Q: The target is a DUF2238 domain-containing protein from an Acidimicrobiales bacterium.

Target sequence: MLWATRAALVTAIGISLLFPDWEQFQGKGMAYRAPFYLLPLVVVPVVWRRRGRPEPYPDLIDALVIAPFLADTLGNVFGFYDTYAHTDDVLHFLNWVLLMGGVTLGLCRTYLRPLAAWAMGTGIGASAIIGWETAEWFVQKLGTTGLHLTYSDTIGDLVLSTTGGAIGAALAVWYSMLRYQLPAGPAGPAGPAGTTEPDERAGSAPMVNPRNPTRGMNPTN

Starting binder: KKKKDDDEDDEELEKEVDKLLADYVKTMFGLEVAAFKSMAKEYKKAKKKIKSKKDLKKAIAIIKLILLIYFIAMIFATDDFLIAVIKAYRRYR

The predicted pose of the binder on its target:
């Protein structure tokens, strides 16, 4: 899955660079910004290395982080932005769901409690969304005489995008709770979702500790 | 005795995490300010210099690049914070 997503992104970027004069590419300057979409490809590998290369490699997180850039690039390659009136709104929403899902899955691989991971992921998303809309505002001011970006347009985009980001973060937390509460799943930080406080974990045995089948080796804090 | 040691360790861990959080918040605000200043600077430069559609498309690409660099910087600043918290927890376990 991950390598297919990477191959698709690189191919779509290559098409944008090789055929910059296609009608669907000219209106948005896609050929000038498409090479920058290679940068997301290295983000998760670098973070993975910085955390000590934990096994297994986080294929899902990596795919979710690059998927929005793939979706945007494919929308341009196939002309969906020009053909379907709602492509921008749909991809804008879905891309924030995917991106913040990936980021929040990364947060759930730490000592953060589920509510804290959700709140932090949603907050990072909100900051990024404000940055995105600010960049669009500068772009609009350059690309049009007498800006037509309305207050209602901006508020709608902020609400839709932050809702998408919060949903993506919530899905990531929910997925992490299911995966780490099941005995068959990979070992991760214990302490998600709806369990007793961390101090009470030493007296509880509702979950199997994959590091210590004897239980006498379980750290308390 | 063990309860006293655990309470002292918990206090020192909380103090260290609070400092790490404060540094993280300062870094995140600094990144946001730097990104918005860079976008504004590029906008002002481009507004004076644009002569063609090619110049316009290049200026738009640079503003989008600043945005992308900002996203990546936020991710790595967050990762720095999380790594530091993990190291703090390991020190007191």
């Amino acid at each position: 899955m991950l390598w297919a997503t990477r191959a698709a992104l690189v191919t779509a970027i290559g098409i944008s660079l090789l055929f910059p004069d296609w009608e669907q590419f000219q209106g948005k300057g896609m050929a000038y910004r498409a090479p920058f979409y290679l940068l997301p490809l290295v983000v998760v590998p670098v973070v993975w290395r910085r955390r000590g290369r934990p096994e297994p490699y986080p294929d899902l997180i990596d795919a979710l982080v690059i998927a929005p850039f793939l979706a945007d690039t494919l929308g341009n390659v196939f002309g969906f932005y020009d053909t379907y009136a709602h492509t921008d709104d749909v991809l804008h929403f879905l891309n924030w769901v995917l991106l913040m899902g990936g980021v929040t899955l990364g947060l759930c691989r730490t000592y953060l409690r589920p509510l804290a991971a959700w709140a932090m992921g949603t907050g990072i998303g909100a900051s990024a969304i404000i940055g995105w809309e600010t960049a669009e505002w500068f772009v609009q001011k350059l690309g049009t005489t007498g800006l037509h970006l309305t207050y209602s347009d901006t508020i709608g985009d902020l609400v839709l995008s932050t809702t998408g980001g919060a949903i993506g973060a919530a899905l990531a937390v929910w997925y992490s709770m299911l995966r780490y509460q099941l005995p068959a799943g990979p070992a991760g930080p214990a302490g998600p979702a709806g369990t007793t406080e961390p101090d009470e974990r030493a007296g509880s045995a509702p979950m199997v500790n994959p590091r210590n089948p004897t239980r006498g080796m379980n750290p308390t804090n | 005795k063990k309860k006293k040691d655990d309470d002292e360790d918990d206090e020192e861990l909380e103090k260290e995490v609070d400092k790490l959080l404060a540094d993280y918040v300062k870094t995140m605000f600094g990144l946001e300010v730097a990104a918005f200043k860079s976008m504004a600077k590029e906008y002002k430069k481009a507004k004076k210099k644009i002569k063609s559609k090619k110049d316009l498309k290049k200026a738009i690409a640079i503003i989008k690049l600043i945005l992308l660099i900002y996203f990546i910087a936020m991710i790595f600043a967050t990762d720095d914070f999380l790594i530091a918290v993990i190291k703090a927890y390991r020190r007191y376990r």

All structures and outcomes here are computational predictions, not experimental measurements.

What does the first trial, A59V/F81Y, do?

A: It ranks lower than the start. In the binder's second helix, position 59 stays at the edge of target Leu142. Phe81 rested against target Met120, whereas tyrosine only grazes Met120 and Tyr111, and binder Tyr24 loses Met120 too. A hydroxyl may suit this greasy spot poorly, though neither swap is isolated.

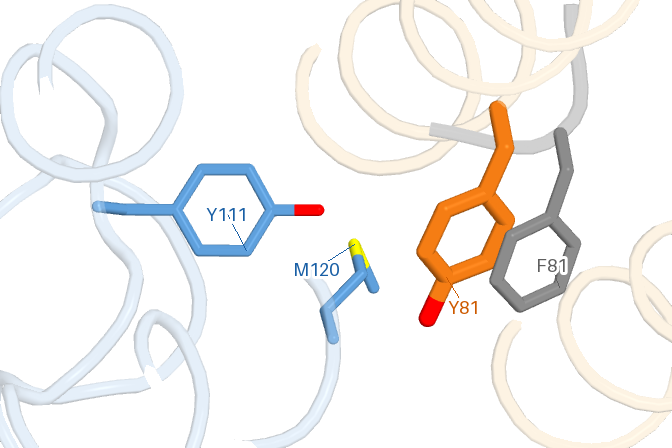
F81Y near target Tyr111 and Met120, with the old side chain gray, the new one orange and target residues blue. These views use one predicted model apiece and draw its polar contacts as dashes; only those that persist from model to model count as bonds in the text.

Q: What about A40T/K58A, one swap in each helix?

A: The pair is predicted to be severely damaging. Binder Ala40 sat against target Phe138, and Lys58 brushed target Tyr32. The variant has no reliable placement, so the cause is unclear.

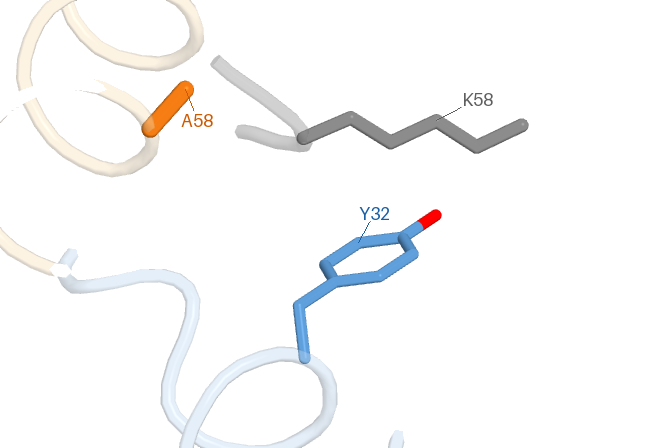
K58A near target Tyr32, with the variant overlaid on the earlier pose.

Q: And K47L/L82R?

A: It ranks far lower, with no dependable binding arrangement. Binder Lys47 only skimmed target Leu142, but Leu82 nestled among target Leu107, Thr110 and Leu112. Putting a charge in that largely nonpolar patch is a plausible but unproven cause.

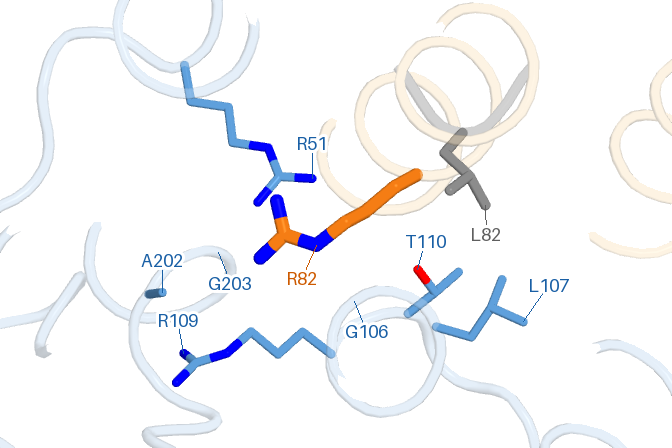
L82R with target residues including Leu107, Arg109 and Thr110.

Q: How does D79Y/F81Y fare?

A: It is a much poorer predicted binder, with no trustworthy pose. Binder Asp79 formed salt bridges with target Arg50 and Arg51, which tyrosine cannot do. F81Y appeared in a milder setback earlier, so the lost charge may matter, alone or together with the change beside target Met120.

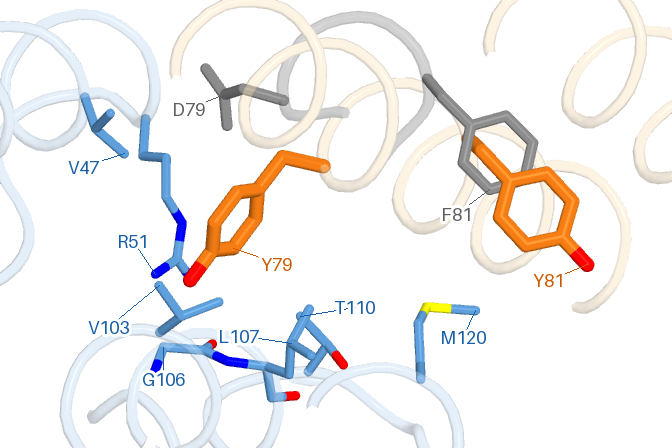
D79Y/F81Y with target residues including Val47, Arg51 and Met120.

Q: What does L65I do in the second helix?

A: It is predicted to be tolerated. Isoleucine keeps leucine's contact with target Phe36 and adds Arg33, without a clear gain. The starting design remains the running best.

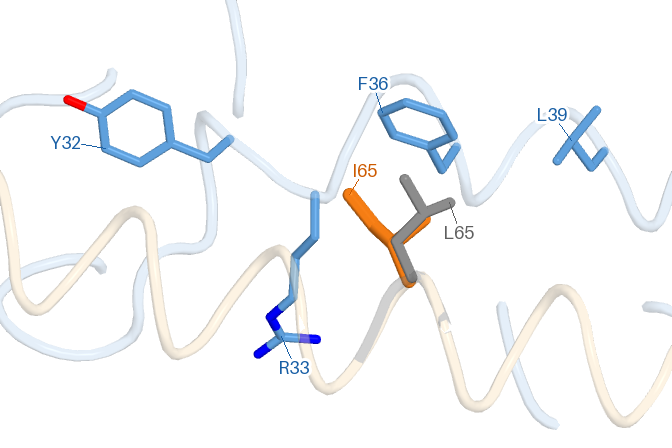
L65I near target Tyr32, Arg33, Phe36 and Leu39.

Q: What about R93K, at the binder's C-terminus?

A: It ranks higher and becomes the running best. Arginine lightly touched target Tyr111 and Asn221, while lysine lies against target Arg211. Both are positive, and these contacts do not readily explain the gain.

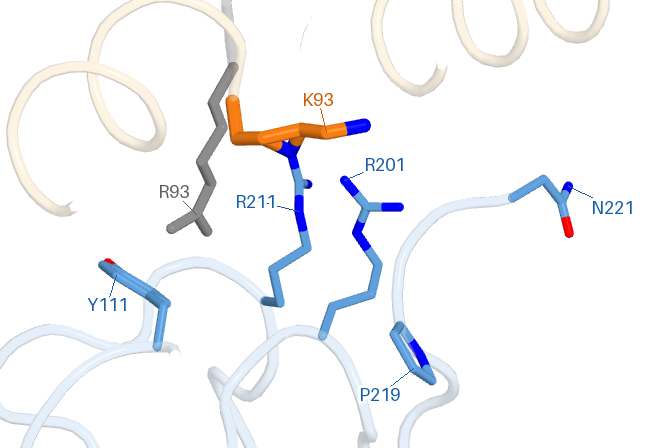
R93K with target residues including Tyr111, Arg211 and Asn221.

Q: And K64M/I86D, both in the second helix?

A: The pair is predicted to strengthen binding and is carried forward. Binder Lys64 contacted target Phe36, and methionine reaches Tyr32 and Trp132 as well. A flexible, uncharged chain plausibly suits this aromatic cluster better. Binder Asp86 keeps isoleucine's contact with target Tyr111, and Lys57 gains a backbone hydrogen bond to target Tyr32. The credit cannot be divided between the swaps.

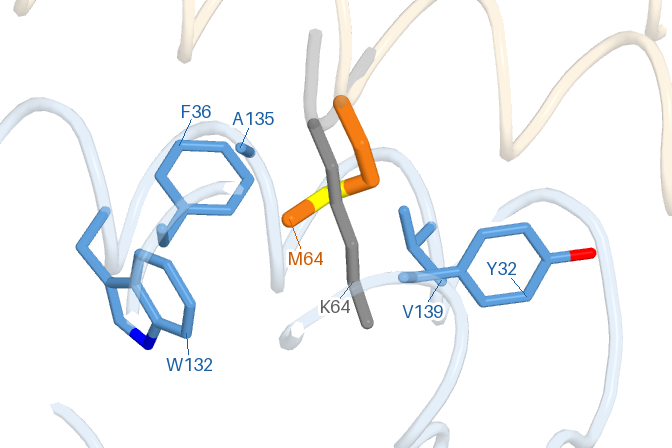
K64M with target residues including Tyr32, Phe36 and Trp132.

Q: What does A40L do in the first helix?

A: It ranks level with the running best and is not kept. Leucine meets target Phe138 as alanine did, so there appears to be room for bulk but no reward for it.

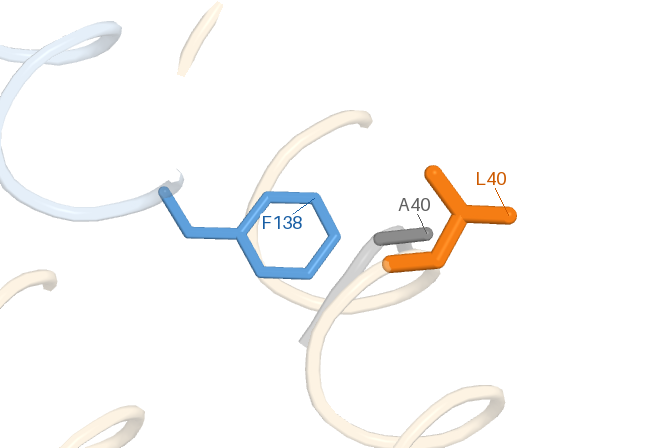
A40L beside target Phe138.

Q: And A22L, in the same helix?

A: Predicted binding is essentially unchanged. Neither side chain makes lasting contact with the target, so the swap is left behind.

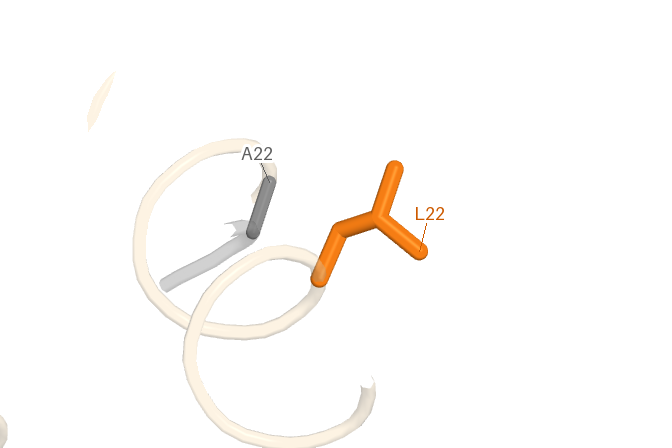
A22L, with no target residue near enough to draw.

Q: How does L68A/D79E fare?

A: It is predicted to weaken binding. Binder Leu68 covered target Pro35 and Phe36, but alanine reaches only Phe36. Binder Glu79 keeps the salt bridge to target Arg51 and loses the one to Arg50. Reduced packing, the longer acid or both could be responsible.

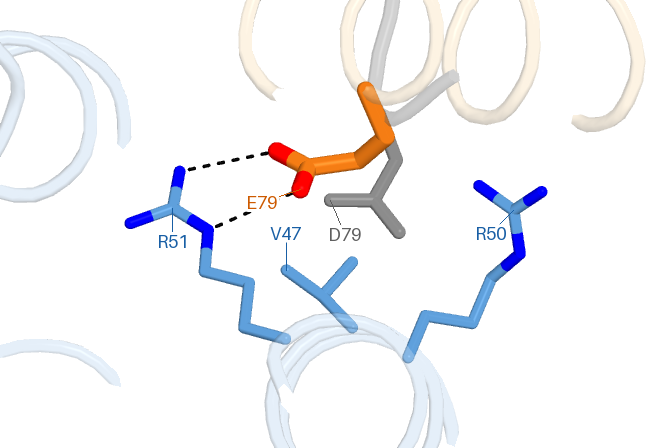
D79E near target Val47, Arg50 and Arg51.

Q: What about F36Y in the binder's first helix?

A: The swap is predicted to be tolerated but is not adopted. Tyrosine stays against target Gly131 and Thr134, gives up Ile130 and hydrogen-bonds to the Gly131 backbone. The new bond may just offset the lost packing and the cost of taking a hydroxyl out of water.

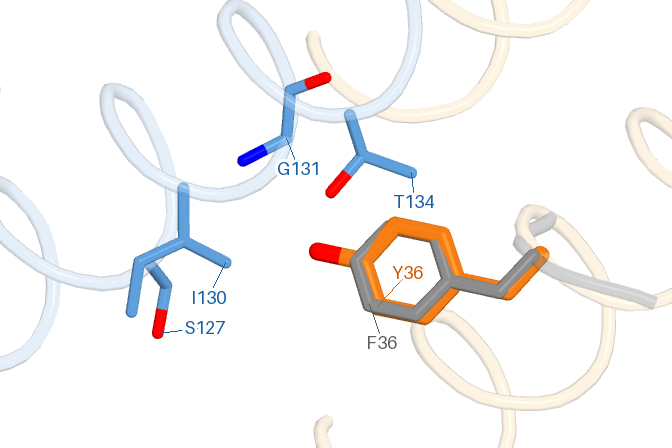
F36Y near target Ser127, Ile130, Gly131 and Thr134.

Q: And K47Y/K93Q?

A: It ranks about the same, so the running best stands. Binder Tyr47 skims target Leu142 as lysine did. Lys93 has no persistent partner in the running best, and glutamine only brushes target Pro219. Both positions look peripheral.

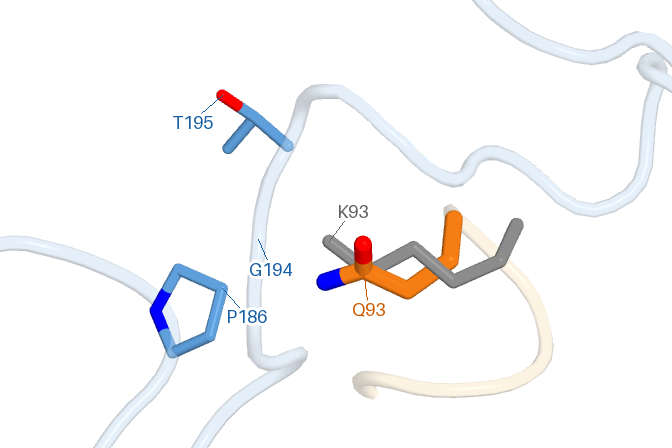
K93Q with target Pro186, Gly194 and Thr195.

Q: What does Y70F/F71D do in the second helix?

A: It is predicted to be neutral and is not kept. Binder position 70 still grazes target Ser127. Phe71 lay against target Phe36, Ala128 and Trp132, whereas aspartate makes only glancing contacts. Binder Glu32 gains a hydrogen bond to target Ser127, which might compensate, but the contacts do not fully explain why losing the ring costs so little.

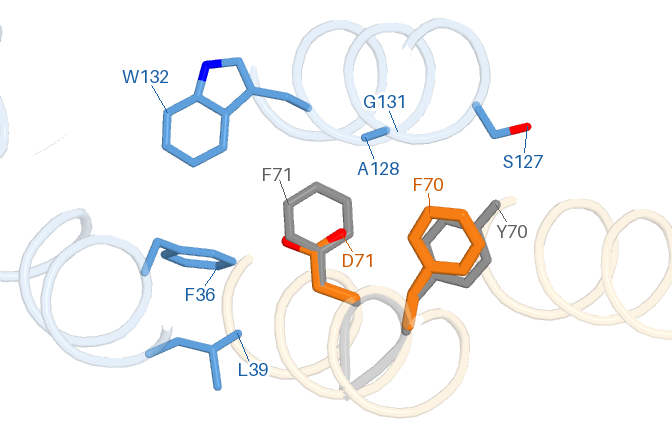
Y70F/F71D with target residues including Phe36, Ser127, Ala128 and Trp132.

Q: What about I50K/I83L?

A: The ranking hardly moves, and the running best stays. In a binder loop, Lys50 gives up isoleucine's faint contact with target Leu142. Leucine at binder position 83 leans on target Arg51 instead of Arg50, apparently an even trade.

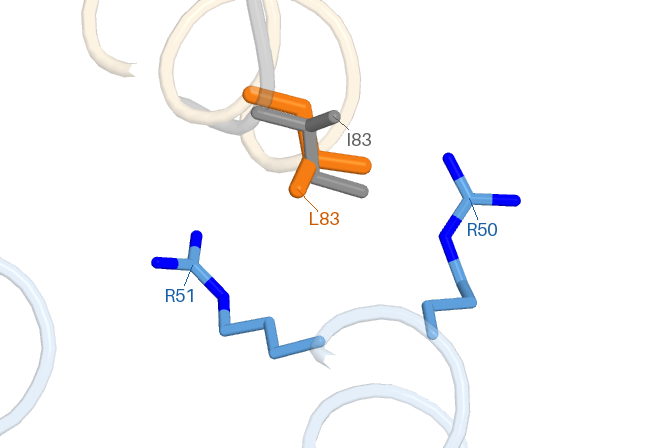
I83L beside target Arg50 and Arg51.

Q: And E32Q/Y89E?

A: This is a better predicted binder and becomes the running best. Binder Gln32, like the glutamate before it, touches the target only lightly. Glu89 keeps tyrosine's contact with target Tyr111, adds Arg211 and forms a salt bridge with Arg215. Binder Glu14 also gains a salt bridge, to target Arg113. Acids plausibly suit these arginine-bearing loops, though neither swap is tested alone.

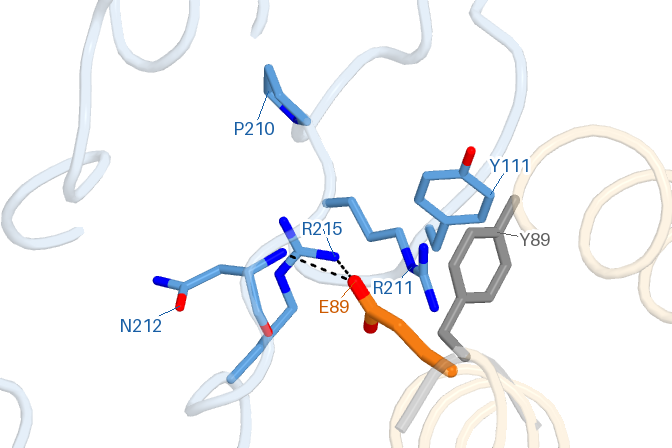
Y89E with target residues including Tyr111, Arg211 and Arg215.

Q: How does L13V/M64W fare?

A: It ranks alongside the running best and is not adopted. Binder Val13 keeps leucine's contact with target Tyr111. Trp64 retains methionine's aromatic partners and extends to target Ala135, Glu136 and Val139, while binder Val85 loses target Thr110. Broader contact at one site need not improve the whole design.

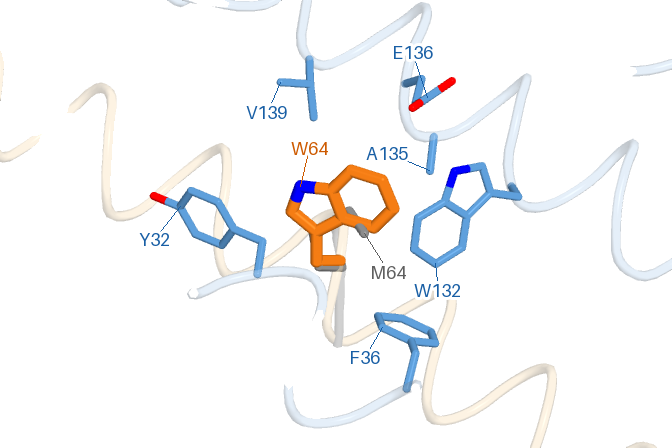
M64W with target residues including Tyr32, Phe36, Trp132 and Val139.

Q: Which design is best overall?

A: The one carrying E32Q/K64M/I86D/Y89E/R93K. It ranks far higher than the start, and its interface is predicted with confidence.

Final binder: KKKKDDDEDDEELEKEVDKLLADYVKTMFGLQVAAFKSMAKEYKKAKKKIKSKKDLKKAIAIIMLILLIYFIAMIFATDDFLIAVDKAERRYK

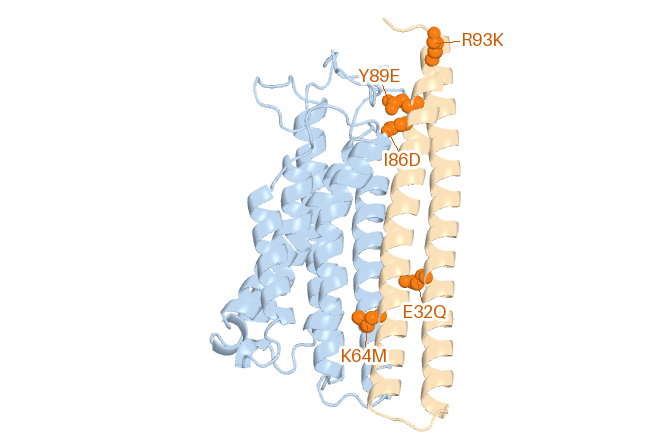
The final complex, with the target pale blue, the binder pale orange and side chains differing from the start as orange spheres.

Q: What does this target want from a binder?

A: The predictions favor a long nonpolar face with acids toward one end. Binder Phe36, Met39, Tyr43, Ile63 and Leu67 cover the target helix from Ile130 to Leu142. Methionine or tryptophan at binder position 64 fits target Tyr32, Phe36 and Trp132, with binder Leu68 alongside. Binder Phe81 and Leu82 provide hydrophobic packing against target Met120 and Leu107.

Acids are favored opposite the target's arginines. In the final model, binder Asp79 and Asp80 pair with Arg50, Asp79 and Asp86 with Arg51, Glu14 and Asp18 with Arg113, and Glu89 with Arg215.

The predictions argue against replacing binder Asp79, shrinking Leu68, adding a hydroxyl at 81 or a charge at 82, and against A40T/K58A, though all this evidence comes from paired swaps. Extra bulk alone at binder positions 22 and 40 brings no predicted benefit.